# Nanobody design against Erysipelothrix YjcQ

The target is the YjcQ protein of Erysipelothrix, possibly a single domain of it. The site is a mostly helical surface rich in aromatic and aliphatic side chains.

Target sequence: MKLNIDCVRDILLHLEHTEPTITFEDLSLNDLQNTNDIKECMDHLHKMHQANIVTLSSTDSENPSIQLTQNGKNLIEAVKDTNLYNEFKNEINQKYPIYTVEIFAYGLFAYRSTRYGY

Starting nanobody: QVQLVESGGALVQPGGSLRLSCAASGRTSNLGFYRWYRQAPGKEREWVAYIFTLIDFKLYEDSVKGRFTISRDDARNTVYLQMNSLKPEDTAVYYCAAESLNFFEPYDYWGQGTQVTVSS

Co-folded model of the target and the binder:
């Protein structure tokens, strides 16, 4: 499934306000504005796992437990700044529209550091 | 350890061109970002250009857009800044900086700088 970075952001912002570990069933699609269905949400969780943004563990492959990594916590702090997020997203999408979650995260941190010094 | 050495700074007339080099040595495989900064006398250091090497993504400060080009030669572990249409206000010490790929504690490495002077 094609990467929808807004879906990743929605999941991250939701996870910031939950208990440290939740199950996929606890993740409500009604709270995820940029996620169209259950399959998209699960696909993006796997993309985030591949980028070491979350850990997924399961005795049931349809209902994994979800936990933020330290990398995920650091990414939340950057994506919650809406202006910063949109500025970088617009820049990278115009020039390099195909990327992974990991590439986006590295780029966003460097963009913030370069333009704003933090 | 990583070391960065800038070179190519010179005295040049307005309208001229220079190419700066930033040669990286040591454990360079984990470097994902290179930046050029400059510091003019009496001013704070300012960002000029950067390159995200994994996807060849480049950004420029507004005052140098269209005049400066950042690039990289992977074989030589060297980043360049091609500076065209130079103006007296481009006079500064130019610094190369590199950042490791790390979400939590990226390491920043800095060169010692190279002087660029634009005057008649």
């Amino acid at each position: 499934m094609k990467l929808n970075i807004d879906c990743v952001r929605d999941i991250l912002l939701h996870l910031e306000h939950t208990e440290p570990t939740i199950t996929f069933e606890d993740l409500s699609l009604n709270d995820l504005q940029n996620t169209n269905d259950i399959k998209e949400c699960m696909d993006h969780l796997h993309k985030m796992h591949q980028a070491n943004i979350v850990t997924l563990s399961s005795t049931d492959s349809e209902n994994p437990s979800i936990q933020l990594t330290q990398n995920g916590k650091n990414l939340i702090e950057a994506v919650k700044d809406t202006n910063l997020y949109n500025e970088f997203k617009n820049e990278i999408n115009q020039k390099y529209p195909i990327y992974t979650v990991e590439i986006f995260a590295y780029g966003l941190f460097a963009y913030r550091s370069t333009r704003y010094g933090y | 350890q990583v070391q960065l050495v800038e070179s190519g700074g010179a005295l040049v007339q307005p309208g001229g061109s220079l190419r700066l080099s930033c040669a990286a040595s040591g454990r360079t495989s984990n470097l994902g970002f290179y930046r050029w900064y400059r510091q003019a006398p009496g001013k704070e250091r300012e960002w000029v250009a950067y390159i995200f090497t994994l996807i060849d993504f480049k950004l420029y400060e507004d005052s140098v857009k269209g005049r400066f080009t950042i690039s990289r030669d992977d074989a030589r572990n060297t980043v360049y800044l091609q500076m065209n249409s130079l103006k007296p206000e481009d006079t500064a010490v130019y610094y190369c900086a590199a950042e490791s790929l790390n979400f939590f504690e990226p390491y920043d490495y800095w060169g010692q700088g190279t002087q660029v002077t634009v005057s008649s």

All structures here are computed, and each change is judged from the predicted interface, with nothing measured. Numbering runs sequentially along each chain and follows no antibody scheme. Each variant is compared with the parent sequence, the best design up to that point.

In the starting model, the binder's CDR2 covers target Phe88, Ile92, Tyr96 and Ile103. CDR1 and the nearby framework meet the target helix bearing Tyr106, Ala110 and Thr114, while CDR3 reaches from that helix to target Asn71 and Asn74.

## The CDR2 patch and the CDR3 flank

The first variant is Phe57Met+Glu99Tyr. In CDR2, Phe57 lies against target Phe88, Glu91, Ile92 and Tyr96, while Glu99 in CDR3 only grazes target Ser113. Predicted affinity is about the same, and the parent sequence stays. Met57 trades target Tyr96 for Lys95, Tyr99 reaches target Phe109 and Ala110, and binder Asp56 loses its backbone hydrogen bond to target Tyr96. Gains and losses may cancel, though the two changes cannot be judged separately.

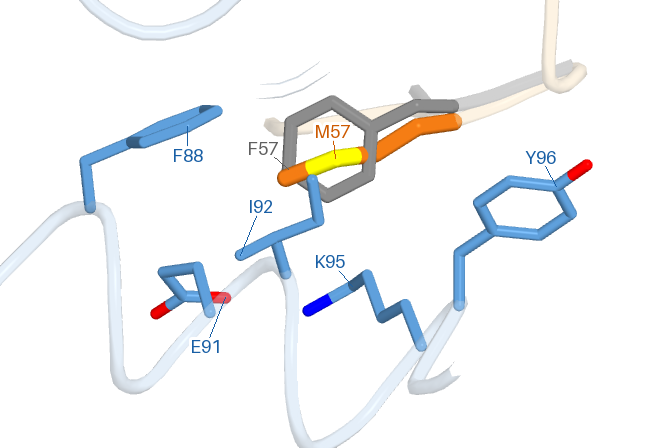
Phe57Met beside target Phe88, Ile92, Lys95 and Tyr96, with the old side chain gray, the new one orange and target residues blue. Throughout, dashed lines are the polar contacts of just the one model drawn; the description keeps to bonds found in a majority of the models.

Pro106Tyr replaces a CDR3 proline that has no lasting contact with the target. Predicted affinity falls, and the nanobody can no longer be placed reliably. Proline restricts the backbone, so it may help shape the loop even without touching the target.

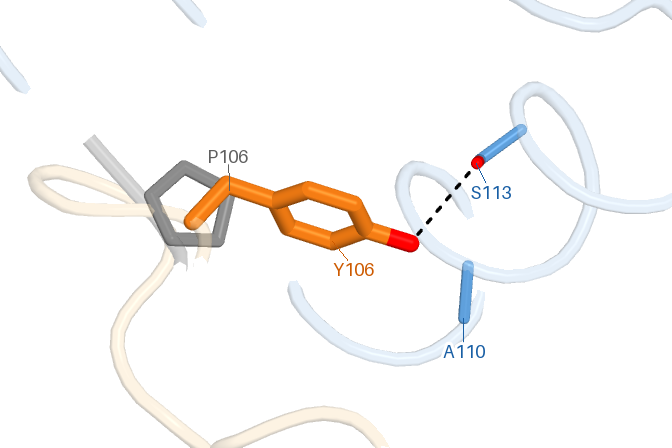
Binder change Pro106Tyr near target Ala110 and Ser113.

Phe52Tyr adds a hydroxyl to a CDR2 ring resting on target Ile103, Tyr106 and Gly107. Predicted affinity holds level, and the change is not kept. Tyr52 hydrogen-bonds to the backbone of target Ile103 and still covers Ile103 and Gly107, but leaves Tyr106. The new bond may only repay the cost of taking the hydroxyl out of water.

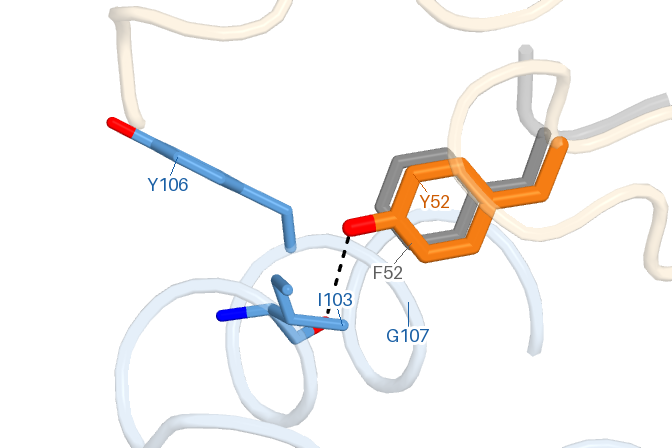
Phe52Tyr with target Ile103, Tyr106 and Gly107.

Phe57Pro puts proline in place of the CDR2 ring that meets target Phe88, Glu91, Ile92 and Tyr96. The variant is a poorer predicted binder, with no dependable pose. Proline has less reach and no backbone NH, so it could both uncover the patch and distort CDR2.

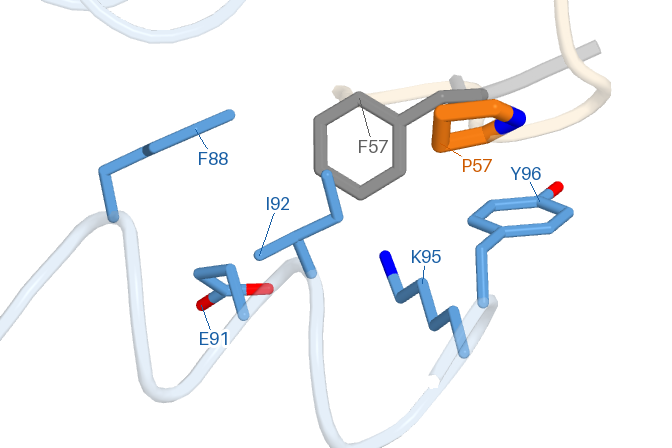
Phe57Pro laid onto the parent's pose, with target Phe88, Glu91, Ile92 and Tyr96.

Asp56Met alters the neighbouring CDR2 residue, whose contact is a backbone hydrogen bond to target Tyr96. Predicted affinity is essentially unchanged, so Asp56 stays. Methionine keeps the same bond and adds no contact, suggesting that the negative charge is dispensable.

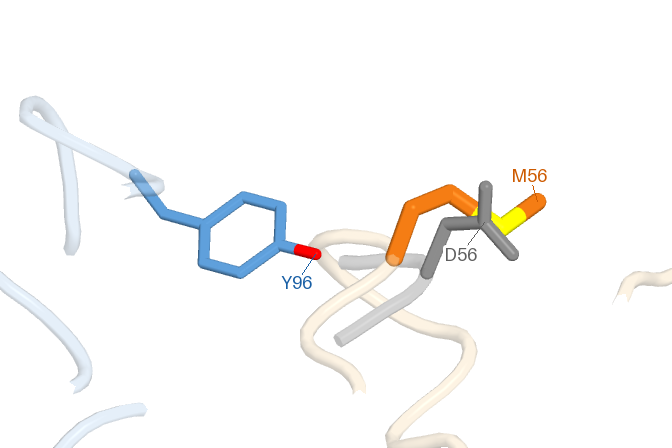
Asp56Met next to target Tyr96.

## Around target Tyr106 and Tyr96

Asn102Phe places a ring at a CDR3 position that only brushes target Tyr106. Predicted affinity is lower. No trustworthy pose emerges to explain why, but a bulky hydrophobic group may crowd the loop or alter its shape.

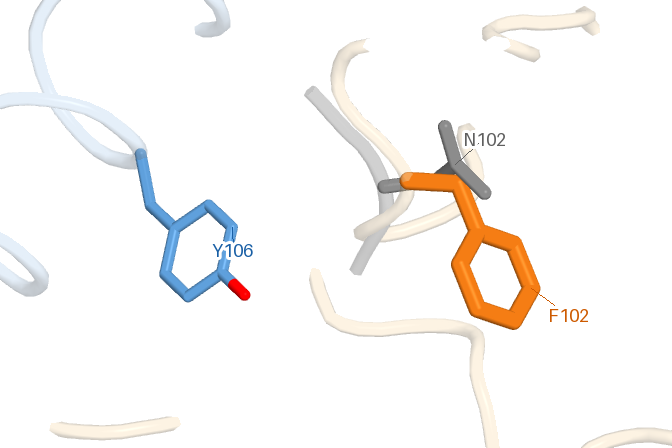
Asn102Phe beside target Tyr106.

Asn102Pro constrains the backbone at the same position, on the edge of target Tyr106. The variant is about as good a predicted binder as the parent sequence, which is retained. Pro102 makes no persistent target contact, and binder Asp56 and Phe57 both let go of target Tyr96. The asparagine side chain apparently contributes little.

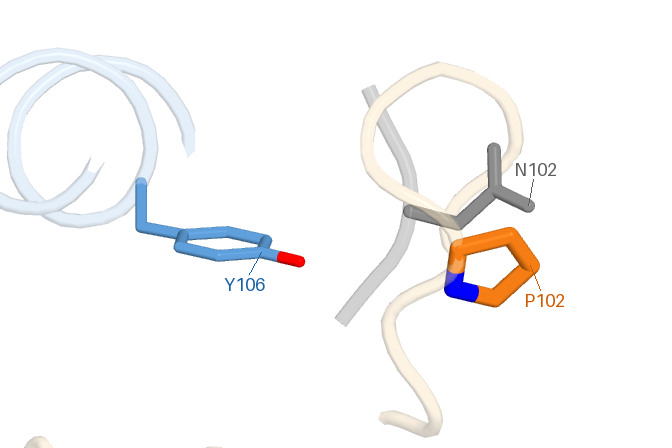
Asn102Pro with target Tyr106.

Tyr50Leu shortens a CDR2 residue that sits against target Ala110 and Thr114. Predicted affinity falls, and the binding position becomes uncertain. Leucine is hydrophobic too, but probably cannot cover this stretch of helix as a long, flat tyrosine does.

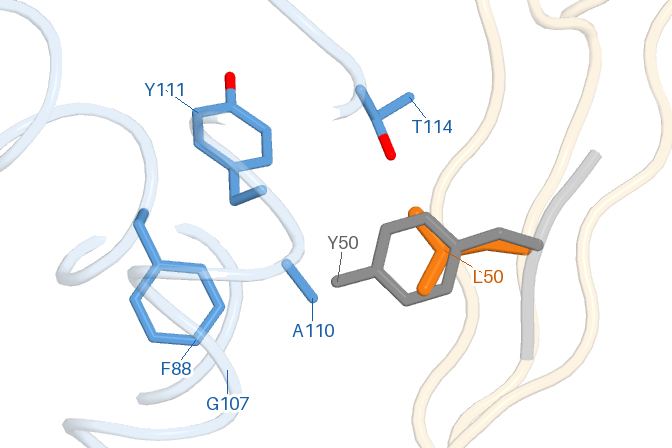
Tyr50Leu facing target Gly107, Ala110, Tyr111 and Thr114.

Asp56Trp brings an indole to the CDR2 position that shares a backbone hydrogen bond with target Tyr96. This is a poorer predicted binder, and its placement is unresolved. Since methionine is tolerated here, rigid bulk is a likelier cause than the loss of charge.

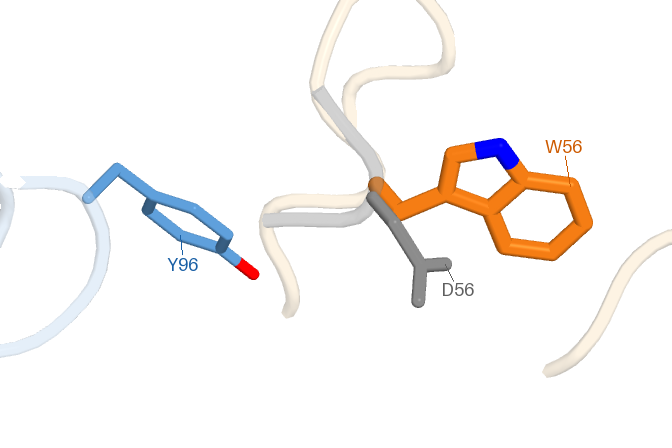
Asp56Trp near target Tyr96.

Leu101Ile moves the branch point of a CDR3 side chain that leans on target Tyr106. Predicted affinity is lower, with no reliable complex to inspect. The two residues match in size, so shape is the likely issue: branching next to the backbone could hinder the loop or its fit against the ring.

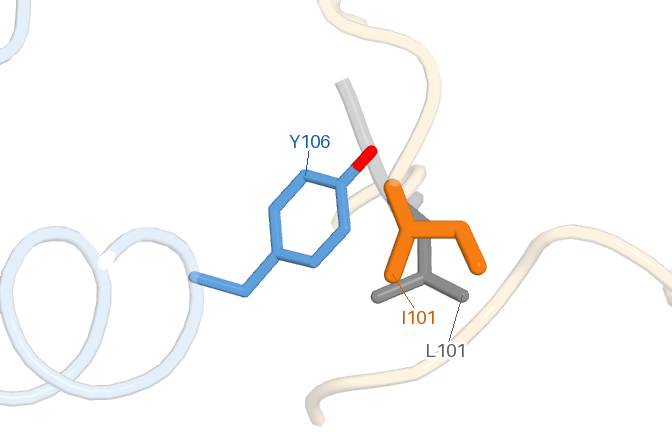
Leu101Ile beside target Tyr106.

Phe52Leu exchanges the CDR2 ring over target Ile103, Tyr106 and Gly107 for an aliphatic group. Predicted affinity falls, and the model finds no convincing arrangement. Glycine leaves a shallow spot on a helix, which the flat rings of phenylalanine and tyrosine probably fill better than leucine.

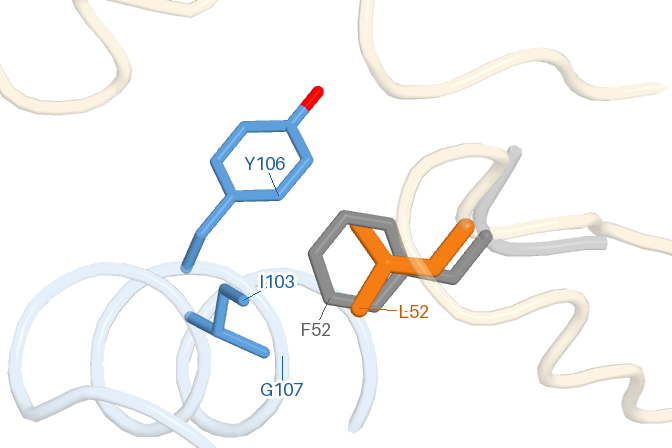
Phe52Leu with target Ile103, Tyr106 and Gly107.

Asn102Ser offers a smaller polar group where CDR3 skims target Tyr106. Predicted affinity hardly moves, and Asn102 remains. Serine makes the same glancing contact. Together with the proline and phenylalanine variants, this suggests that the position accepts compact residues, polar or not.

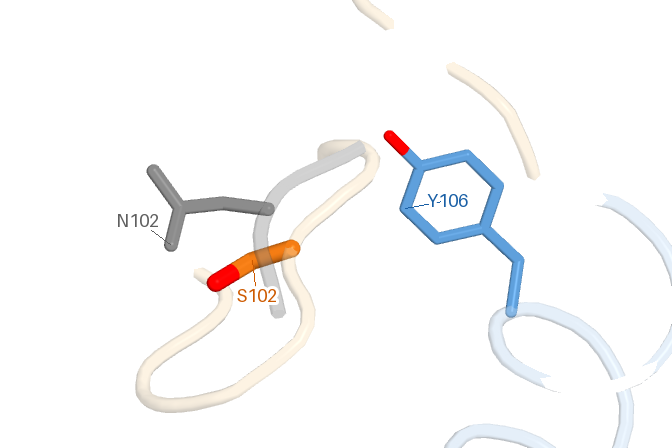
Asn102Ser next to target Tyr106.

## From target Phe88 to Thr114

Tyr50Glu+Phe57Tyr changes two CDR2 rings, the first lying on target Ala110 and Thr114 and the second on target Phe88, Glu91, Ile92 and Tyr96. The pair gives lower predicted affinity and an ill-defined pose. Burying a charge at position 50 is a plausible cause, and leucine also fares poorly there, but the hydroxyl at 57 may contribute.

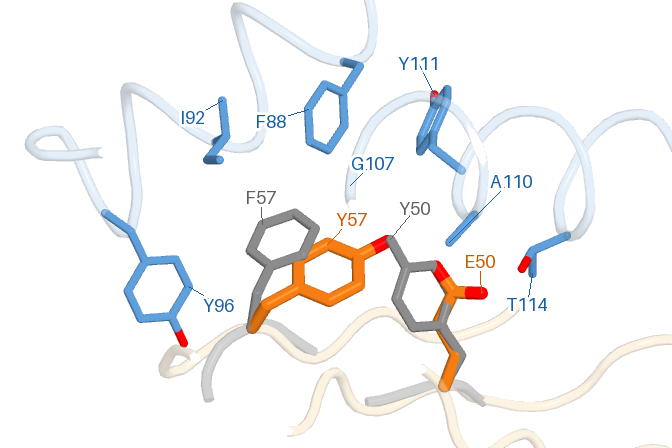
Tyr50Glu+Phe57Tyr overlaid on the parent's pose, with target Phe88, Ile92, Ala110 and Thr114.

Phe57Leu+Glu105Thr replaces the CDR2 ring on target Phe88, Glu91, Ile92 and Tyr96, along with a CDR3 glutamate that has no stable target contact. Predicted affinity rises, and this variant becomes the parent sequence. Leu57 nestles against target Phe88, Ile92 and Lys95, while Thr105 also stays off the target. Binder Tyr50 gains a hydrogen bond to the backbone of target Gly107 and a contact with Tyr111. Binder Phe33 reaches target Gly107 too, although Asp56 loses its bond to target Tyr96. The smaller leucine may let CDR2 settle closer, but removing the CDR3 charge could also matter, and neither change is tested alone.

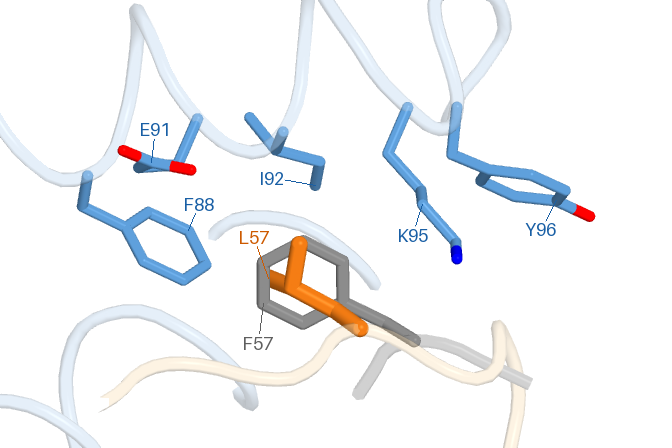
Phe57Leu among target Phe88, Glu91, Ile92, Lys95 and Tyr96.

Arg35Gln shortens and neutralizes a CDR1 residue that both hydrogen-bonds to target Thr114 and lies against it. Predicted affinity falls sharply, leaving no credible pose, and Arg35 is kept. Glutamine can form hydrogen bonds, but it probably lacks the reach and the multiple donors that suit arginine to this polar end of the helix.

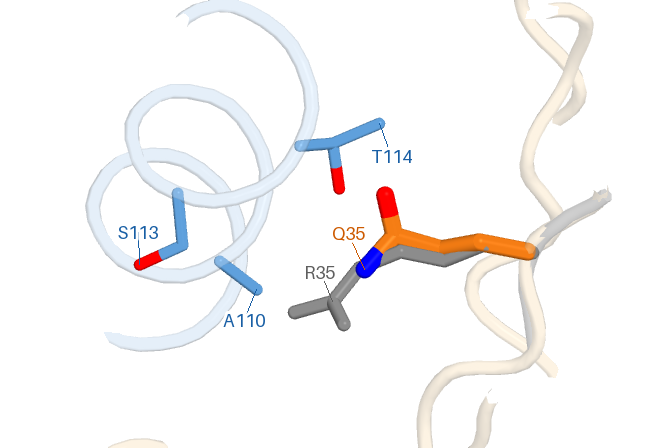
Arg35Gln superimposed on the parent's pose, with target Ala110, Ser113 and Thr114.

## The CDR3 tip near target Asn71

Phe103Gly removes a CDR3 side chain that, in the current parent sequence, contacts target Asn71, Ala105 and Tyr106. The variant is a far better predicted binder and becomes the new parent sequence. Gly103 itself scarcely meets target Tyr106, but contacts appear elsewhere: framework Tyr37 with target Thr114, framework Trp47 with target Tyr111, and CDR2 Leu59 with target Glu87. Binder Phe104 now covers the surface that Phe103 has vacated. Less bulk and a more flexible backbone probably let this neighbour move in and the whole nanobody sit more snugly.

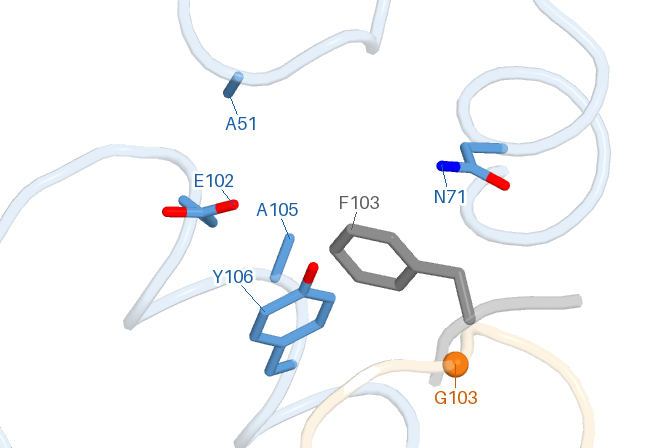
Binder change Phe103Gly with target Asn71, Glu102, Ala105 and Tyr106.

Phe104Tyr adds a hydroxyl to that neighbouring CDR3 ring, which lies among target Ile53, Asn71, Asn74, Ala105, Tyr106 and Phe109. Predicted affinity is far lower, so Phe104 stays. Tyr104 forms a hydrogen bond to the backbone of target Ala51 but loses Ile53 and Asn74, and binder Leu59 parts from target Glu87. Making room for the hydroxyl probably shifts a closely fitted ring, at a cost the new bond does not recover.

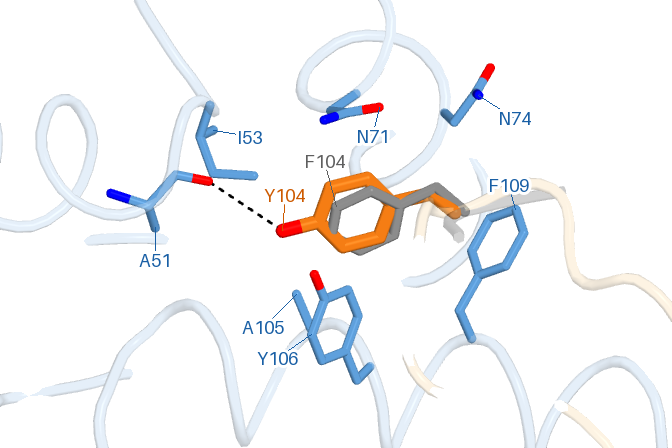
Phe104Tyr among target Ala51, Ile53, Asn71, Asn74, Tyr106 and Phe109.

## The whole interface

The best design carries Phe57Leu+Phe103Gly+Glu105Thr. Its predicted affinity is far higher than that of the starting nanobody, though the interface is modelled with only moderate confidence.

Final nanobody: QVQLVESGGALVQPGGSLRLSCAASGRTSNLGFYRWYRQAPGKEREWVAYIFTLIDLKLYEDSVKGRFTISRDDARNTVYLQMNSLKPEDTAVYYCAAESLNGFTPYDYWGQGTQVTVSS

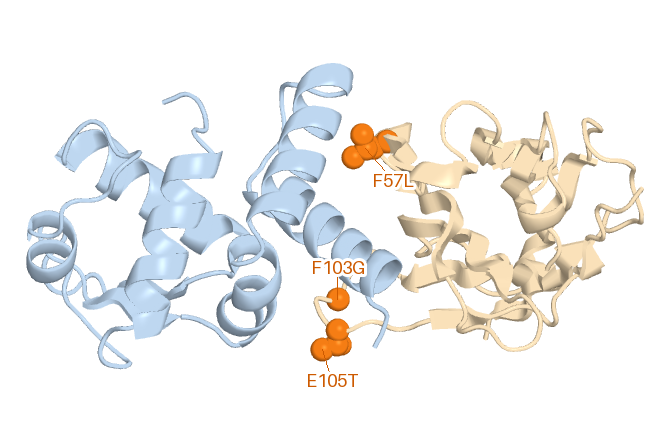
The final complex, with the target pale blue, the binder pale orange and the changes Phe57Leu+Phe103Gly+Glu105Thr as orange spheres.

Along the target helix from Ile103 to Thr114, the predictions favor aromatic cover ending in a long polar anchor. On the binder, that means phenylalanine or tyrosine at 52, tyrosine at 50, and arginine at 35, which hydrogen-bonds to target Ser113 and Thr114 in the final model. Binder Phe33, Tyr37 and Trp47 line the same helix, but their preferences are untested.

The target patch around Phe88 and Ile92 appears to suit a hydrophobic residue at binder position 57, with leucine doing best when paired with Thr105. In CDR3, the predictions favor Leu101 against target Tyr106, glycine at 103, and Phe104 between target Ile53 and Phe109. They also favor keeping binder Pro106, which ends up against target Phe109 and Tyr118.

Binder positions 56 and 102 allow some variety, but the large rings tried there lower predicted affinity. Other choices to avoid are glutamine at 35, leucine at 50 or 52, proline at 57, isoleucine at 101 and tyrosine at 104 or 106. Overall, the predictions appear to reward a close fit across the whole face more than an added hydrogen bond or a larger side chain.